User: A phenylalanine on one of the target's helices lies against two loops of a nanobody. The target is a YlbF family regulator from unclassified Sphingobacteriales, possibly just one domain of it.

The target sequence is MVLEEISELMEECNSKRQILKDYRESLQGSQKGLLKFASQNLPKDDLSDLEHFQNQFHIQLINIHDLRHDYKAYQQRLKVESQLHGGISDETLQKQKELQSQYDVLEDIIKGLNKNFAEFLQKPV

The starting nanobody is QVQLVESGGGLVQAGGSLRLACIASGRSFFLKTTAWFRQAPGKEREFVAAINLGDGTTYYGESVKGRFTISRDNAKNTVYLQMNRLKPEDTAVYFCAAALNYISGGFAPDDFSFWGQGTQVTVSS

The predicted pose of the binder on its target:
Amino acid sequence: MVLEEISELMEECNSKRQILKDYRESLQGSQKGLLKFASQNLPKDDLSDLEHFQNQFHIQLINIHDLRHDYKAYQQRLKVESQLHGGISDETLQKQKELQSQYDVLEDIIKGLNKNFAEFLQKPV
Amino acid sequence: QVQLVESGGGLVQAGGSLRLACIASGRSFFLKTTAWFRQAPGKEREFVAAINLGDGTTYYGESVKGRFTISRDNAKNTVYLQMNRLKPEDTAVYFCAAALNYISGGFAPDDFSFWGQGTQVTVSS
């Protein structure tokens, strides 16, 4: 593994961790806003939707936390291995593939959740 | 419902200035990012500027950097676009758009769930 390739892996990791941080802050804000919305406006037909979104925000915040943690651990491993003779291990390269797959799945889920939430926010009162 | 209403468009001489406003109403508490896009006849929508409604961080398209300024007034649920040193190439319909997540790069139209109807800006030579 050449040094330039390691630098690119580190930058991609930083980018993914930043995007996940933005999603985390966005979902945290939506979660807090939903609680405030529910306390001020309680239509009966919206109660199951409110519970659904509360549950989904909670679940996806956990998934974001776990994936950000895994990216951080991967980044620390990259740093250690880049300073050793022999370069990046096959285990670390396999982990990159696993993280990319997990990231793609989670991002699709979050985008779908936000789309559904936007539709909910546009419902007539 | 979330509604975005643009105002401030019109006809102006080259070198002049205009200030656009985007007023959010309804369930707008959940909005995280507001952006301006523009569309000239026969062209695709172009990203102009964006603002993070949480921390106030601003982003600009290359063609408008140094000439346009995006800002917000949270008390009025309003985002402004100050357009200085206008050029005929700035002629377009300007759209306000908003998203349920914080966005820090890429600013594609598909990232935004809510759109205003647009306001015409015409810059004459």

How do they meet?

Expert: All structures and outcomes here are computed predictions, and real binding may differ. Numbering is sequential along each chain, not by an antibody scheme. That phenylalanine, the target's F117, meets the binder's F30 in CDR1 and L100 in CDR3. The site also spans a helical stretch from the target's D22 to F37. Each candidate is compared with the parent, the best design so far.

User: The first candidate combines L100->I and S104->A in CDR3. L100 rests on the target's F117, A118 and L121, and S104 hydrogen-bonds to its D22. Does the pair reduce predicted affinity?

Expert: Yes, greatly. No reliable pose emerges. Alanine cannot make that hydrogen bond and isoleucine has a different shape, but this candidate cannot separate their effects.

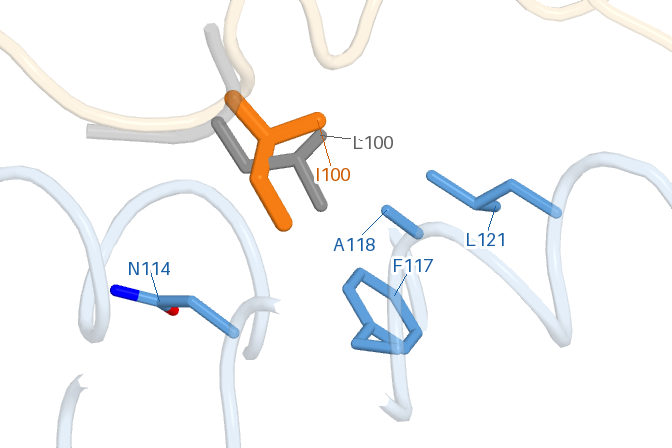
L100->I beside the target's N114, F117, A118 and L121, with the old side chain gray, the new one orange and target residues blue. These views use one predicted model apiece and draw its polar contacts as dashes; the discussion ignores those that don't recur across predictions.

User: Next come K32->H and Y102->R. The binder's K32 lies against the target's S26 and G29 and hydrogen-bonds to its S30. Y102 covers the target's E25 and S26, with a backbone hydrogen bond to S26. Is the hold reduced?

Expert: Yes, the predicted hold is much weaker, and the placement is uncertain. Arginine might seem suited to an acidic neighbourhood, but either replacement could be responsible.

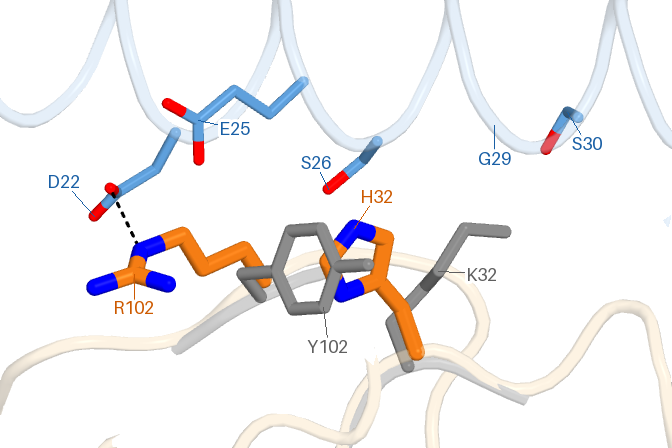
Y102->R and K32->H with the target's D22, E25, S26, G29 and S30.

User: Tighter or looser binding after L100->I alone, changing the leucine against the target's F117, A118 and L121?

Expert: Looser, in the prediction, with no dependable pose. Isoleucine is similarly hydrophobic but branches closer to the backbone, so shape probably matters here.

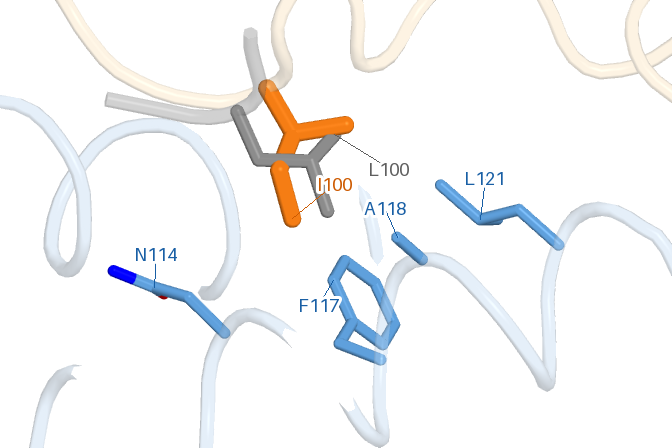
L100->I with the target's N114, F117, A118 and L121.

User: The binder's A108, in CDR3, has no consistent target contact. Does A108->R improve affinity?

Expert: Yes, predicted affinity improves, and this becomes the parent. The arginine sits near the target's K111, a like charge that should repel it, so the contacts do not explain the gain.

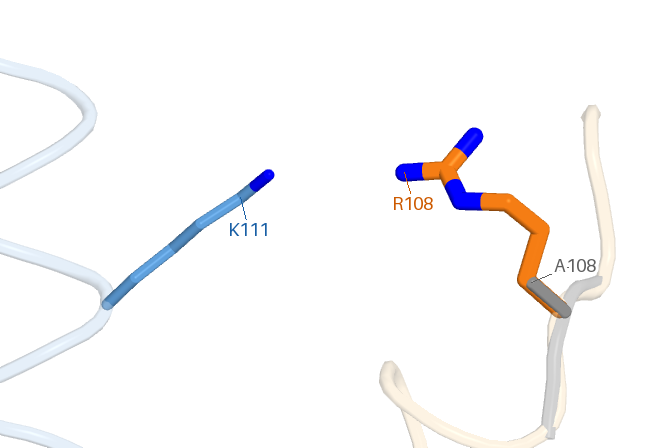
A108->R near the target's K111.

User: In this parent, L100 touches the target's N114 as well as F117, A118 and L121. Does L100->F reduce affinity?

Expert: Yes, predicted affinity falls sharply, and the binder has no reliable placement. The ring may be too bulky for the space leucine fills.

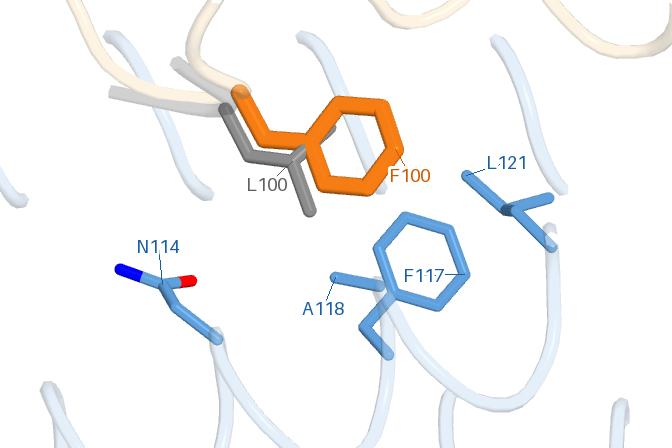
L100->F with the target's N114, F117, A118 and L121.

User: What about K32->Y, replacing the lysine that lies along the target's S26 and G29 and bonds to its S30? Does the hold weaken?

Expert: Yes, the modelled hold is far weaker, with no trustworthy pose. A slender, flexible lysine probably fits over these small residues and reaches the serine in a way a rigid ring cannot.

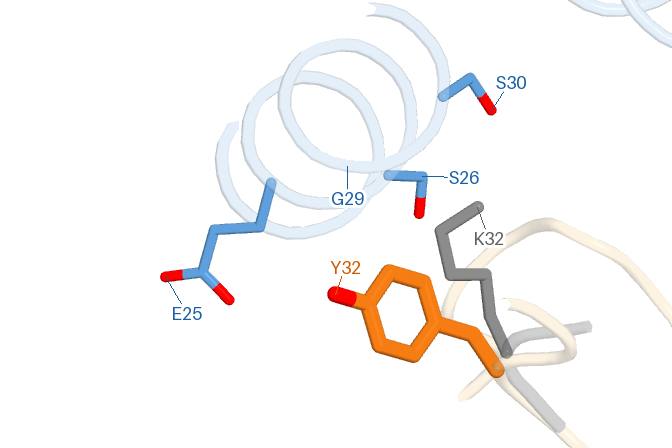
K32->Y laid onto the earlier design's pose, with the target's E25, S26, G29 and S30.

User: Y102 now lies across the target's D22, E25 and S26, and S104 bonds to D22. Tighter or looser after Y102->K with S104->Y?

Expert: Much looser, as predicted, and the pose is unresolved. Losing the ring at 102 or crowding position 104 could each do it. A positive charge offered to the acidic patch does not rescue the pair.

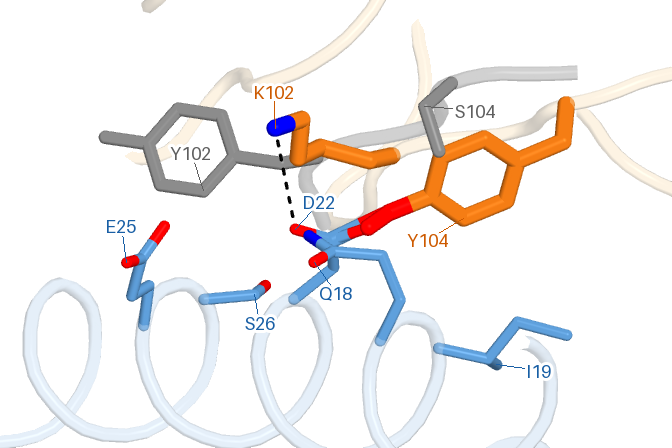
Y102->K and S104->Y with the target's Q18, I19, D22, E25 and S26.

User: Does R108->Q, removing the binder's positive charge near the target's K111, improve affinity?

Expert: No, predicted affinity drops, and the parent keeps R108. Glutamine makes no lasting target contact. Arginine outperforms both alanine and glutamine, perhaps through an effect on the loop, though the contacts give no reason.

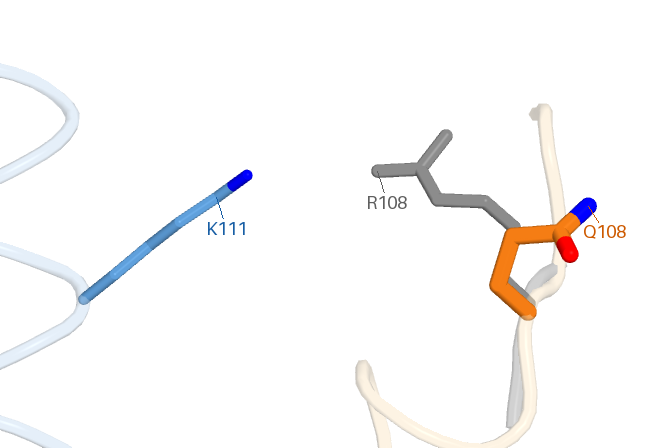
R108->Q near the target's K111.

User: The binder's F29, in CDR1, rests on the target's G33, and L100 on the patch around F117. Does F29->R with L100->I reduce affinity?

Expert: Yes, the predicted loss is large, and no credible pose remains. L100->I is already unfavorable alone, so the arginine's share is unclear.

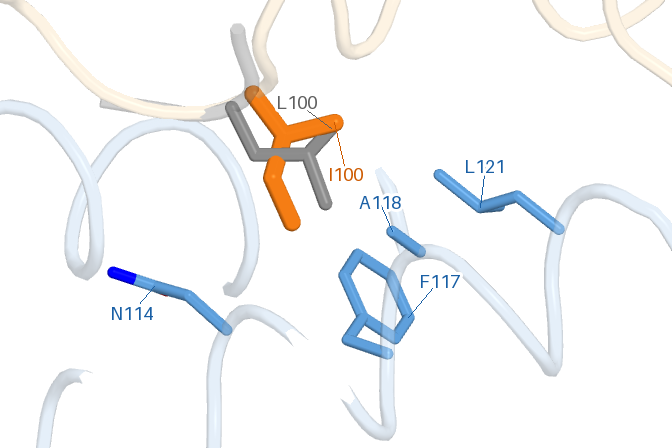
L100->I with the target's N114, F117, A118 and L121.

User: Take Y102->N with S113->K. Y102 covers the target's D22, E25 and S26, while the binder's S113, in CDR3, only grazes A118. Is the hold reduced?

Expert: Yes, the predicted hold is greatly reduced, without a dependable pose. Asparagine offers much less surface than tyrosine, a plausible cause, although the lysine may contribute.

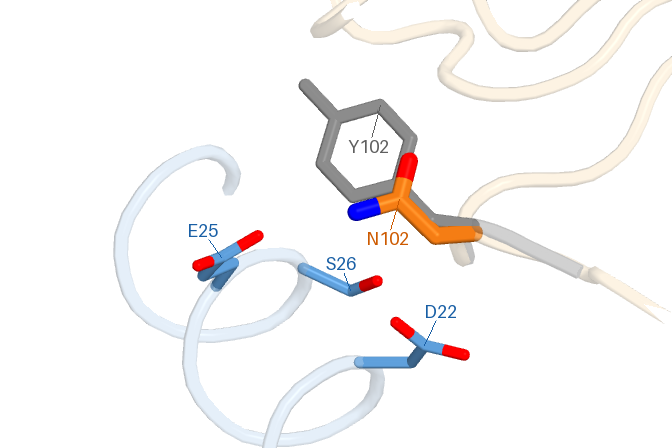
Y102->N laid onto the earlier design's pose, with the target's D22, E25 and S26.

User: Tighter or looser with L100->F and R108->Q together, changing the leucine on the target's F117 patch and the arginine near its K111?

Expert: Far looser in the model, with no settled placement. Each replacement is unfavorable alone, and neither appears to compensate for the other.

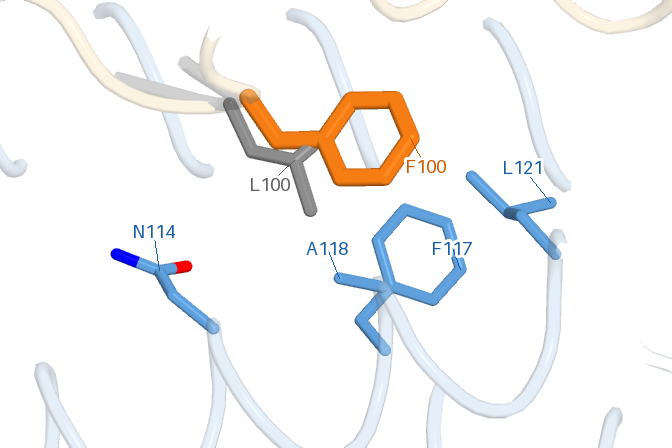
L100->F with the target's N114, F117, A118 and L121.

User: In CDR1, R27 touches the target's F37 and L121 and hydrogen-bonds to the backbone of F120 and L121. Y102 covers its D22, E25 and S26. Does R27->Y with Y102->F improve affinity?

Expert: Yes, predicted affinity improves, and both replacements enter the parent. Y27 still meets F37 and L121, without the backbone bonds. F102 keeps the tyrosine's contacts, including the backbone bond to S26, so the hydroxyl seems dispensable. The binder's F30 also gains contact with F37. A better aromatic cluster may explain the gain, but neither replacement can be credited alone.

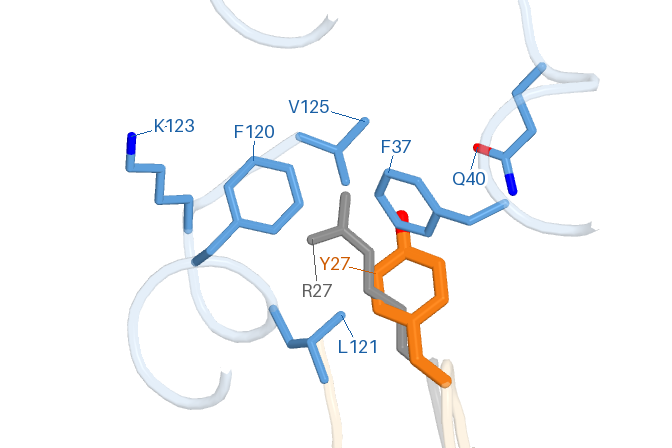
R27->Y with the target's F37, Q40, F120, L121, K123 and V125.

User: The binder's F30 nestles among the target's S30, G33, L34, F37, F117 and L121. Does F30->I reduce affinity?

Expert: Yes, by a large predicted margin. Isoleucine only brushes the target's G29, G33 and L121. The binder's K32 loses its packing on S26 and G29, and its Q1 loses a backbone bond with L121. New hydrogen bonds, from Y27 to the target's Q40 and from N101 and the L100 backbone to S26, do not compensate. The ring probably anchors the binder by filling the space between the helices.

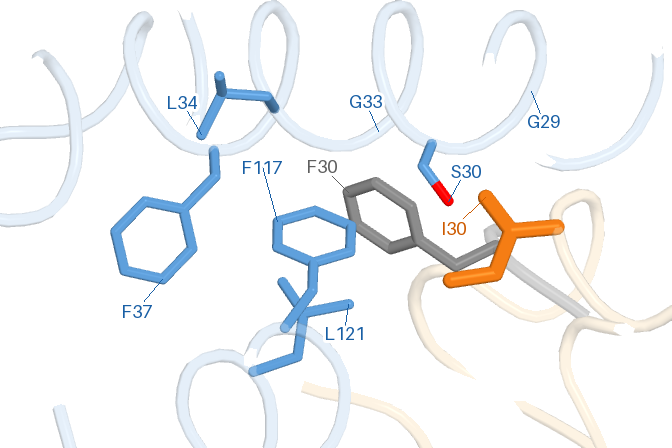
F30->I with the target's G29, S30, G33, L34, F37, F117 and L121.

User: Does F102->Q weaken the hold? That ring lies on the target's D22, E25 and S26, with its backbone bonded to S26.

Expert: Yes, the predicted hold is much weaker. Glutamine retains only the D22 contact. The binder's F30 also leaves the target's F37, and K32 loses G29 and its bond to the target's S30. The broad ring may steady the whole pose.

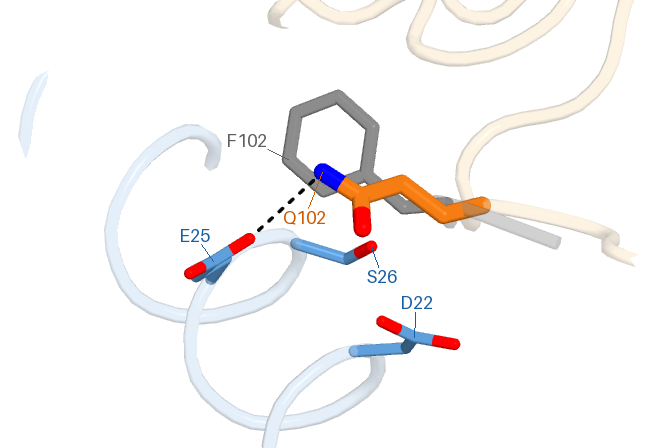
F102->Q with the target's D22, E25 and S26.

User: N101, in CDR3, only skims the target's Y23, S26 and N114. Tighter or looser after N101->L?

Expert: Tighter, by prediction, and this is the new parent. Leucine settles against the target's Y23, I110 and N114, and the binder's D111 gains a salt bridge with the target's K111. A nonpolar side chain probably suits the tyrosine and isoleucine better than an amide does.

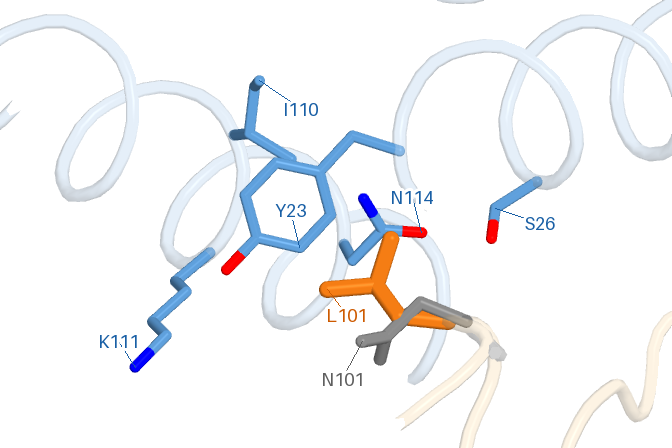
N101->L with the target's Y23, S26, I110, K111 and N114.

User: Does L101->Y improve affinity, given that the leucine touches the target's Y23, I110 and N114?

Expert: No, predicted affinity drops, so leucine stays. Tyrosine keeps Y23 and N114 but misses I110, and the binder's K32 loses its bond to the target's S30. The spot seems to prefer a compact hydrophobic group to a long, polar-tipped ring.

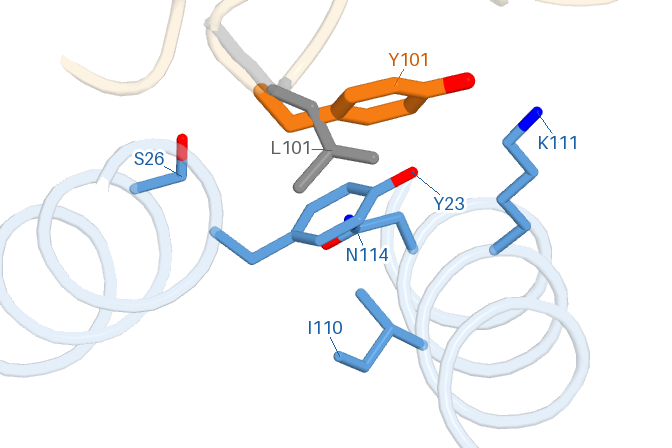
L101->Y with the target's Y23, S26, I110, K111 and N114.

User: The binder's Y27 rests on the target's F37 and L121. Does Y27->W reduce affinity?

Expert: No, predicted affinity stays about the same, and the parent keeps tyrosine. Tryptophan preserves those contacts and reaches the target's Q40. There seems to be room for a larger ring, but little reward for it.

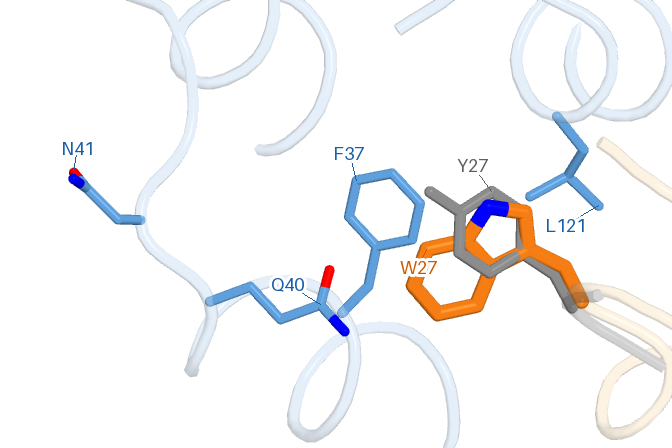
Y27->W with the target's F37, Q40, N41 and L121.

User: With L101 in place, does F102->Q reduce the hold? F102 still covers the target's D22, E25 and S26.

Expert: Yes, the predicted hold is reduced, though less severely than in the earlier parent. Glutamine keeps D22 and the backbone bond to S26 but no longer packs against E25 or S26, and the binder's F29 loses the target's K36. Since that bond survives, the ring's surface probably matters in itself.

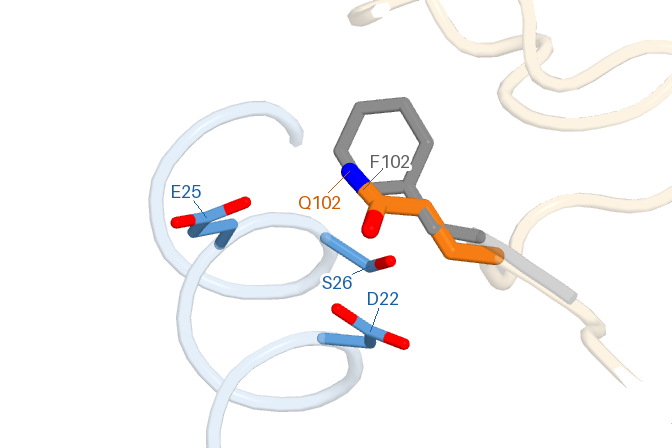
F102->Q with the target's D22, E25 and S26.

User: Which design is best overall?

Expert: The one carrying R27->Y, N101->L, Y102->F and A108->R. It is predicted to bind far better than the start, with a confidently modelled interface.

Its sequence is QVQLVESGGGLVQAGGSLRLACIASGYSFFLKTTAWFRQAPGKEREFVAAINLGDGTTYYGESVKGRFTISRDNAKNTVYLQMNRLKPEDTAVYFCAAALLFISGGFRPDDFSFWGQGTQVTVSS

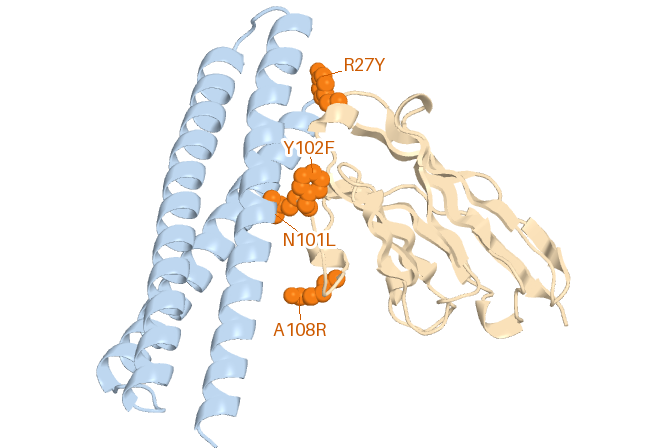
The whole final complex, target pale blue and binder pale orange, with side chains that differ from the start as orange spheres.

User: What does this target want from a binder?

Expert: The predictions favor closely fitted hydrophobic side chains. The binder's F30 fills the space beside the target's L34, F37, F117 and L121. Leucine suits position 100, against F117, A118 and L121, and position 101, against Y23 and I110. Position 102 favors an aromatic ring over the target's D22, E25 and S26, despite their polarity. At 27, tyrosine and tryptophan serve about equally.

Around this core, the predictions favor K32, bonded to the target's S30, and R108, whose benefit is unexplained. The binder's Q1, V2 and F114 meet the target's Q122, its F29 covers G33, K36 and F37, and its D111 pairs with K111, though none of these is changed on its own.

They disfavor isoleucine at 30 or 100, phenylalanine at 100, tyrosine at 32 or 101, and glutamine at 102 or 108. On this surface, a similarly hydrophobic side chain of the wrong shape is predicted to be a poor substitute.